The target is the ribosome assembly RNA-binding protein YhbY from Bacillota.

Target sequence: MTTKQRAYLKSLAMTMEPIFQIGKSSMTPGLTEAVSEALEARELIKLSVLQNCGDDPKELAQILAERTHAQVVQVIGKKIVLYKEGKDNKKKIVLP

Starting minibinder sequence: SRALLREYLRVMRQIAKLLRRSGRDRIPLPARLRRAARRVGRRVARRLGRGDAAARRVARRVRRNSRAPRVDFAEILQLLVEVSEELQ

Structure prediction before any mutation:
Amino acid sequence: MTTKQRAYLKSLAMTMEPIFQIGKSSMTPGLTEAVSEALEARELIKLSVLQNCGDDPKELAQILAERTHAQVVQVIGKKIVLYKEGKDNKKKIVLP
Amino acid sequence: SRALLREYLRVMRQIAKLLRRSGRDRIPLPARLRRAARRVGRRVARRLGRGDAAARRVARRVRRNSRAPRVDFAEILQLLVEVSEELQ
């Protein structure tokens, strides 16, 4: 992902609401499944990490990206932005 | 039991995929899935309702989803996360 592409995705994500929240159990099979479904539907998603989650949002983002074959666009405070390009016939976001 | 929660997660995964394929954020469920979701959801809600405060909050979400005439994509994904946490 180029610097220009990342900046574009950050600008799109700026006004997005988190689709769901990560709680104190942190990484679970259900979380991975939910993130995968969300990425396949939307390509770009925002997640929030609740205060009761003891895990580092940066580490969570990297693990989730690896397990879902996505890229980490941004981690700011308790917010994580992930991107996964759709298949050729299902792409919604055109990167610069 | 853990089997009950796993069955609920299987149904929620089917619904999530249906919503994703529909391209819509909210849809009415096919009758078969709606009946399955309501049947398993009632049992899950009773099970979690006997638990701690966190489990009781999840039970309320399960009950609300079971009664809704249409299902919402973000709500289904949140249920996948929350019920999976109760399975741990």
């Amino acid at each position: 992902m180029t610097t220009k592409q990342r900046a574009y995705l950050k600008s799109l994500a700026m006004t997005m609401e988190p689709i769901f929240q990560i709680g104190k159990s942190s990484m679970t099979p259900g979380l991975t499944e939910a993130v995968s479904e969300a990425l396949e539907a939307r390509e770009l998603i925002k997640l929030s990490v609740l205060q009761n989650c003891g895990d580092d949002p940066k580490e969570l983002a990297q693990i989730l990206a690896e397990r879902t074959h996505a890229q980490v666009v941004q981690v700011i405070g308790k917010k994580i932005v992930l991107y996964k390009e759709g298949k050729d016939n299902k792409k919604k976001i055109v990167l610069p | 039991s853990r089997a009950l929660l796993r069955e609920y997660l299987r149904v929620m995964r089917q619904i999530a995929k249906l919503l994703r394929r529909s391209g819509r954020d909210r849809i009415p469920l096919p009758a078969r899935l709606r009946r399955a979701a309501r049947r398993v959801g009632r049992r899950v809600a009773r099970r979690l309702g006997r638990g701690d405060a966190a489990a009781r909050r999840v039970a309320r979400r399960v009950r609300r989803n079971s009664r809704a005439p249409r299902v919402d994509f973000a709500e289904i994904l949140q249920l996948l996360v929350e019920v999976s946490e109760e399975l741990q």

All structures and binding outcomes described here are computed predictions, and none has been measured in an experiment.

## Mutant 1: S66L

S66L likely makes the binder bind more tightly than its parent, the starting design. Position 66 lies in binder helix 3, where neither serine nor leucine keeps a steady contact with the target, so the interface does not explain the gain. The mutant becomes the parent, the best design so far.

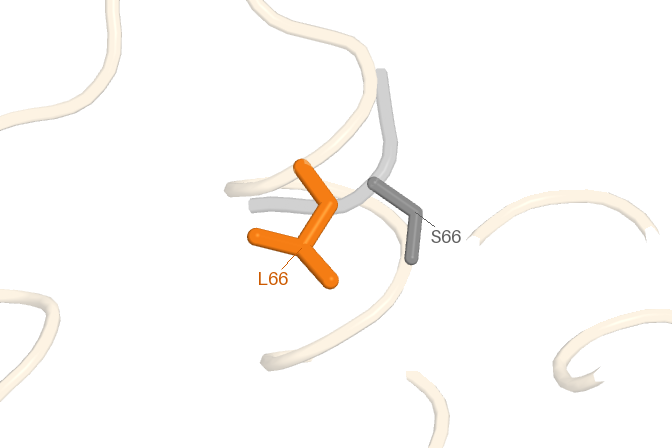
S66L, with the old side chain gray and the new one orange; target residues, blue in close-ups, are too distant to appear here. Each close-up shows one of several predicted models, with close polar atoms joined by dashes; only those that persist from model to model count as bonds in the text.

## Mutant 2: R20Y

When R20Y is modeled, it appears to impair binding severely. R20, in binder helix 1, forms a salt bridge with target E37 and lies against E40 and A41. With tyrosine, the binder cannot be placed reliably, probably because a neutral ring cannot supply the charge that suits this acidic patch. R20 stays.

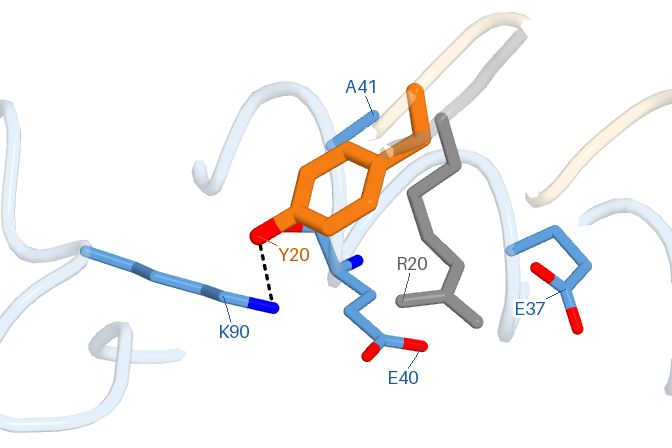
R20Y beside target E37, E40, A41 and K90.

## Mutant 3: L77I

The L77I mutant is predicted to perform far worse than the parent. L77, in binder helix 4, rests on target F20, A34 and A38, whereas the mutant has no dependable binding geometry. Isoleucine is as large and as nonpolar as leucine but branches nearer the backbone, which suggests that shape matters here. Leucine is retained.

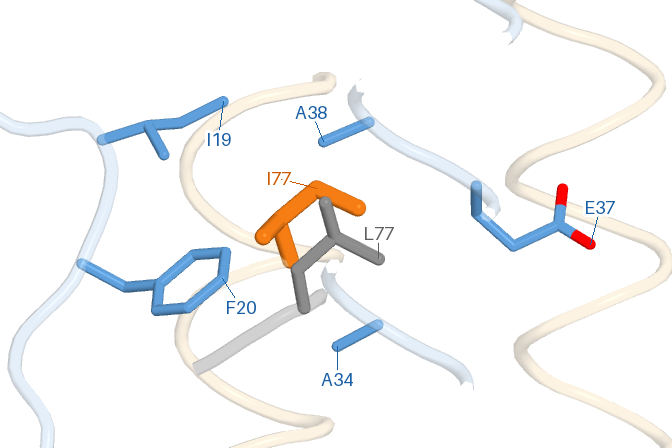
L77I among target I19, F20, A34, E37 and A38.

## Mutant 4: Q78W

In the Q78W mutant, predicted recognition of the target is much poorer than in the parent. Q78 of binder helix 4 touches target F20 and hydrogen-bonds to the backbone of Q21. Tryptophan yields no convincing complex, perhaps because its bulky ring cannot reproduce that bond in the space available. The replacement is dropped.

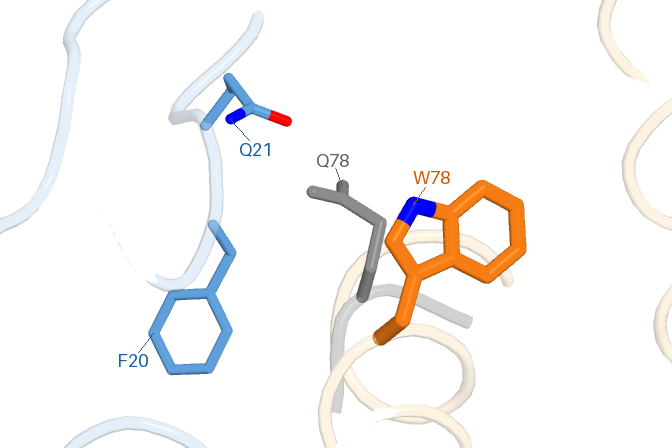
Q78W next to target F20 and Q21.

## Mutant 5: S84Q

S84Q is expected to give a much worse binder. In the parent, S84 of helix 4 only grazes target G30; with glutamine, the binder's placement becomes uncertain. A light contact need not mean spare room, and the longer side chain may crowd the target helix. Serine remains.

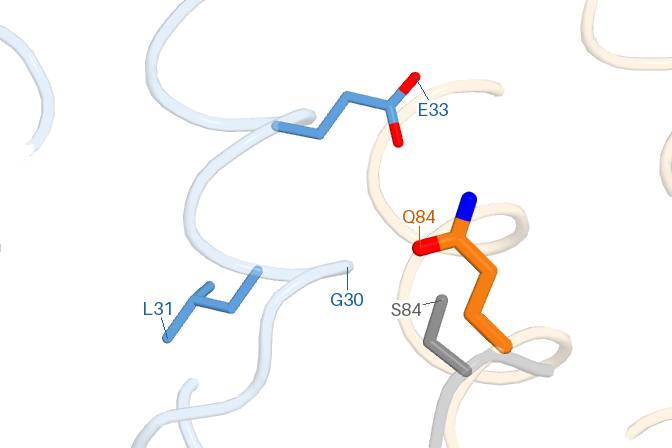
S84Q near target G30, L31 and E33.

## Mutant 6: R13N

R13N underperforms the parent by a wide predicted margin. R13, in binder helix 1, lies against target E33 and forms a salt bridge with it, while the short, neutral asparagine scarcely reaches E33 and E37. Binder L9 gains contacts with target P29 and G30, and binder A16 with target E37, but these apparently do not compensate. R13 is kept.

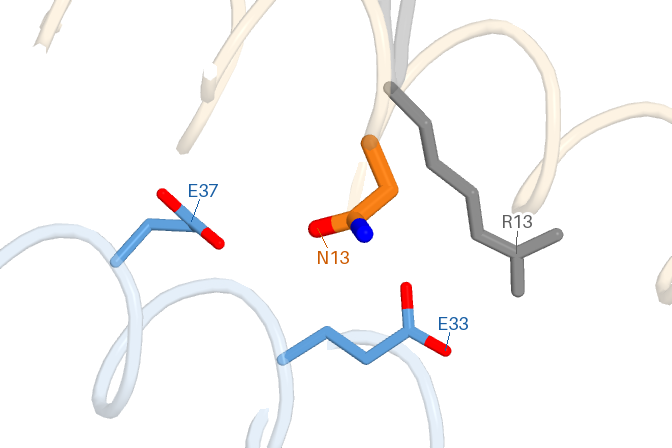
R13N opposite target E33 and E37.

## Mutant 7: Q14Y

Q14Y is predicted to make the binder tighter than the parent. Neither residue at this helix 1 position engages the target consistently. Elsewhere, binder E85 gains packing against target G23, though it is unclear whether that accounts for the improvement. Q14Y joins S66L in the parent.

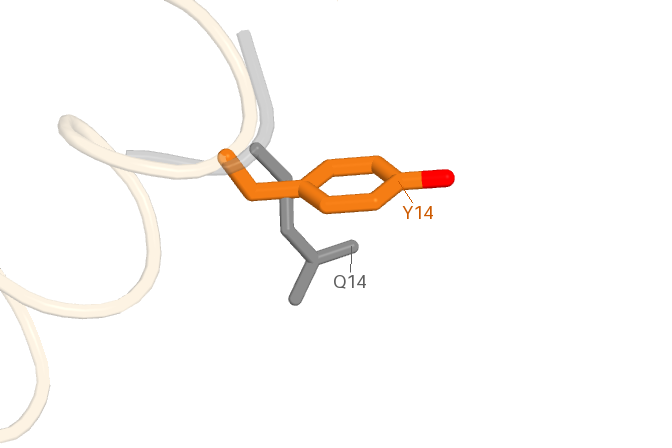
Q14Y, with no target residue near enough to be drawn.

## Mutant 8: R13K

Modeled on this parent, R13K appears to impair binding. Lysine preserves both the packing and the salt bridge that arginine makes with target E33, so the contacts leave the loss unexplained. The parent keeps arginine.

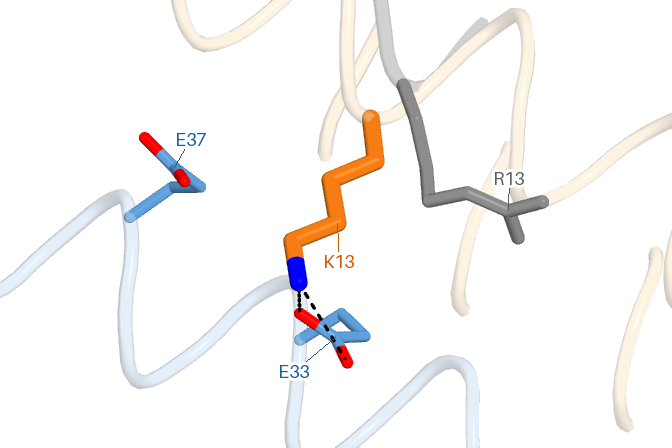
R13K facing target E33 and E37.

## Mutant 9: L77F

Against the target, L77F is computed to fare far worse than the parent. Binder L77 fits among target I19, F20, A34 and A38, and with phenylalanine no reliable arrangement emerges. The rigid ring is probably too large; as with isoleucine, being nonpolar seems insufficient. L77 stays.

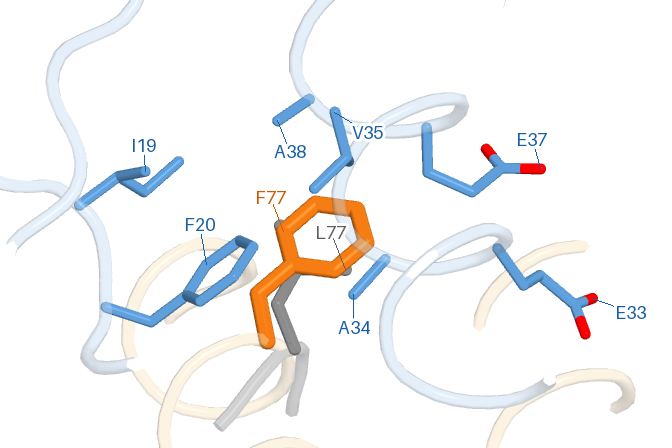
L77F laid onto the parent's pose, with target I19, F20, A34 and A38 among the residues drawn.

## Mutant 10: A54D

In the A54D mutant, predicted recognition improves over the parent. A54, in binder helix 3, only brushes target K24. Aspartate settles against that loop lysine and forms a salt bridge, so the gain plausibly comes from turning a marginal contact into a pair of opposite charges. A54D is carried forward.

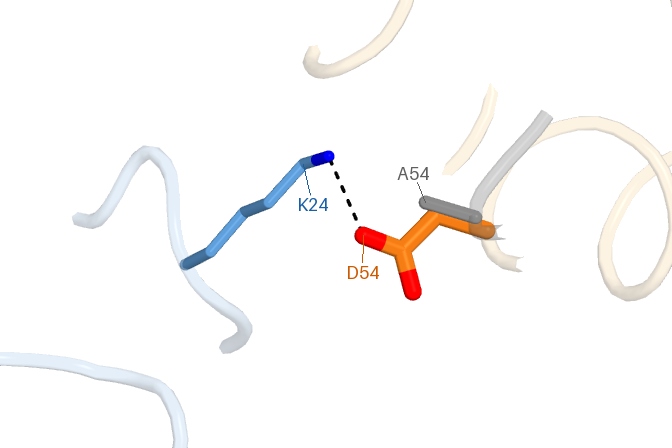
A54D alongside target K24.

## Mutant 11: F73L

F73L is expected to yield a far weaker binder than the parent. The ring of F73, in binder helix 4, spans target I19, E37, A38 and A41, touching both a loop and a helix. The leucine mutant finds no well-defined position on the target, possibly because the smaller side chain cannot cover that surface. F73 is retained.

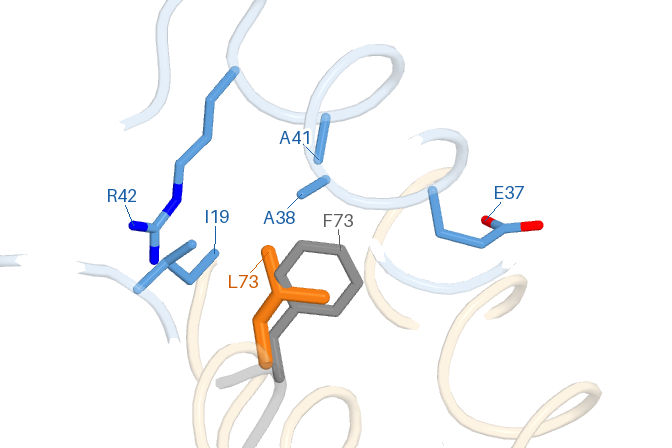
F73L amid target I19, E37, A38, A41 and R42.

## Mutant 12: E85D

E85D falls short of the parent in predicted binding. E85 of binder helix 4 hydrogen-bonds to the backbone of target G23 and lies against G23 and S25. Aspartate, one methylene shorter, keeps only the S25 contact. Binder L77 also loses its contact with target I19, and binder S84 its hydrogen bond to the target G30 backbone. Since the charge is unchanged, reach seems to matter. E85 stays.

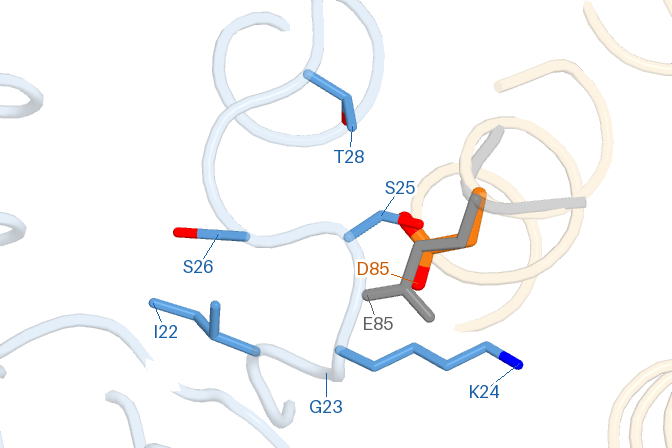
E85D by the target loop residues I22 to S26 and T28.

## Mutant 13: L80M

L80M is predicted to tighten binding relative to the parent. L80, in binder helix 4, contacts target A34; methionine keeps that contact and extends to E33. Its longer, flexible side chain may follow the surface of the target helix more closely. The parent now includes L80M.

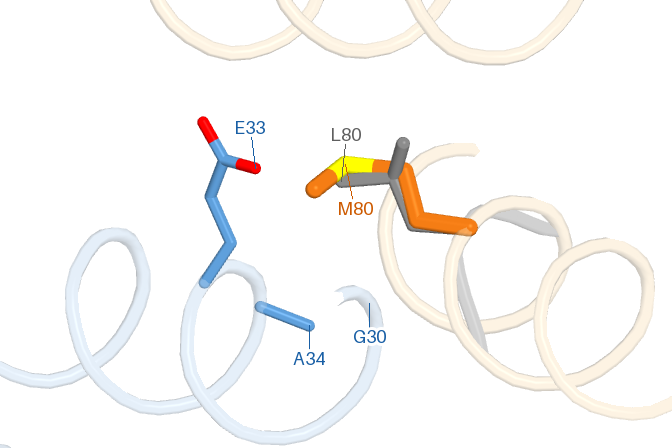
L80M near target G30, E33 and A34.

## Mutant 14: L77K

The modeled L77K replacement appears to weaken binding greatly. Leucine occupies the nonpolar patch of target I19, F20, A34 and A38, while lysine gives no trustworthy complex. Burying a charge there is probably costly, in addition to the change of shape that this position seems to tolerate poorly. L77K is discarded.

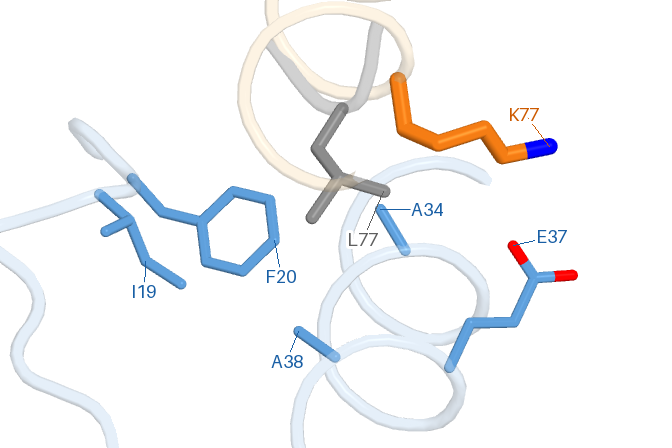
L77K among target I19, F20, A34, E37 and A38.

## Mutant 15: R13K on the current parent

With A54D and L80M now present, R13K is predicted to perform about on par with the parent. Both side chains again lie against target E33 and form a salt bridge with it. The contacts do not show why lysine loses ground in one background and not in the other. With no gain, arginine stays.

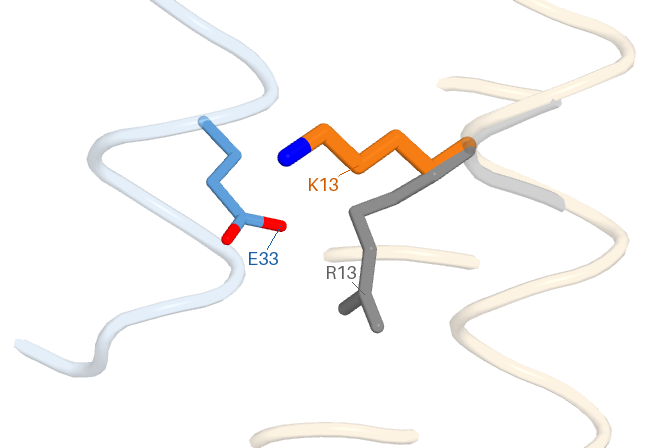
R13K beside target E33.

## Mutant 16: R13Y

In the R13Y mutant, computed recognition is poorer than in the parent. Tyrosine touches target E33 and E37 and hydrogen-bonds to E37, but the salt bridge to E33 disappears, as does one between binder K17 and target E37. The new contacts apparently do not repay the lost charge pairing. The replacement is not adopted.

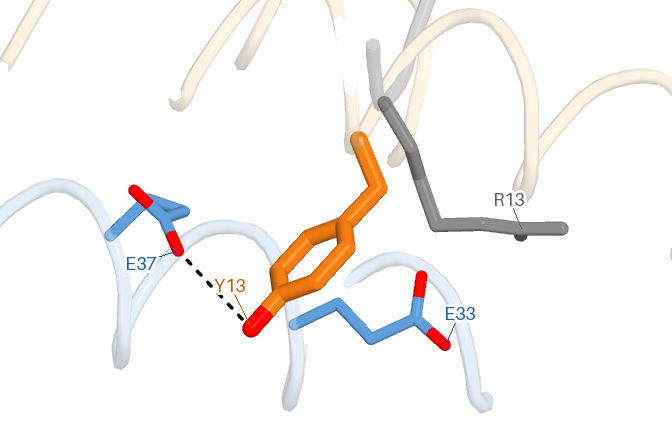
R13Y opposite target E33 and E37.

## The resulting design

The best design is S66L+Q14Y+A54D+L80M. It is predicted to bind far better than the starting design, and its interface is modeled with confidence.

Final sequence: SRALLREYLRVMRYIAKLLRRSGRDRIPLPARLRRAARRVGRRVARRLGRGDADARRVARRVRRNLRAPRVDFAEILQLMVEVSEELQ

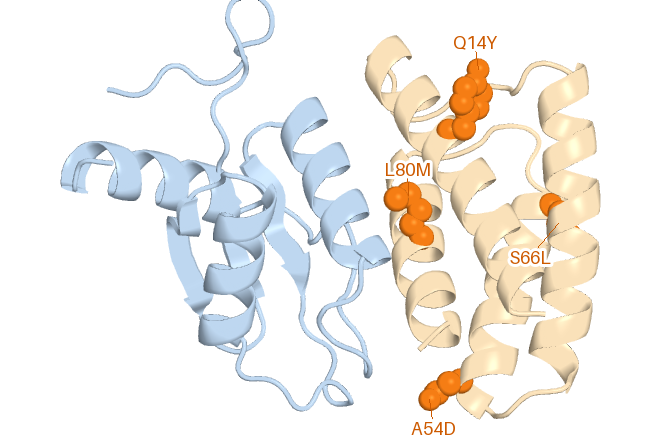
The final complex, with the target pale blue, the binder pale orange and the side chains that differ from the start as orange spheres.

## What YhbY asks of a binder

The predictions favor closely fitted nonpolar side chains on binder helix 4, covering target I19, F20, L31, A34, A38 and A41. That means an aromatic ring at 73, leucine at 77 and a flexible methionine at 80, together with V81, which is not varied here. On the same helix, polar side chains of suitable length bond to the target backbone: binder Q78 to Q21, the small S84 to G30, and E85 to G23.

Around this core, the favored design pairs opposite charges. Binder R13, K17 and R20 meet target E33 and E37, while binder D25 and D54 meet target R42 and K24, respectively. Arginine is the safest choice at 13, where lysine at best matches it. Binder Y14 and L66 are also favored, although neither contacts the target steadily.

The predictions argue against neutral residues at binder positions 13 and 20, added bulk at 78 and 84, smaller side chains at 73 and 85, and altered branching, a ring or a charge at 77. Even replacements that look conservative, such as L77I and E85D, reduce predicted binding to this surface.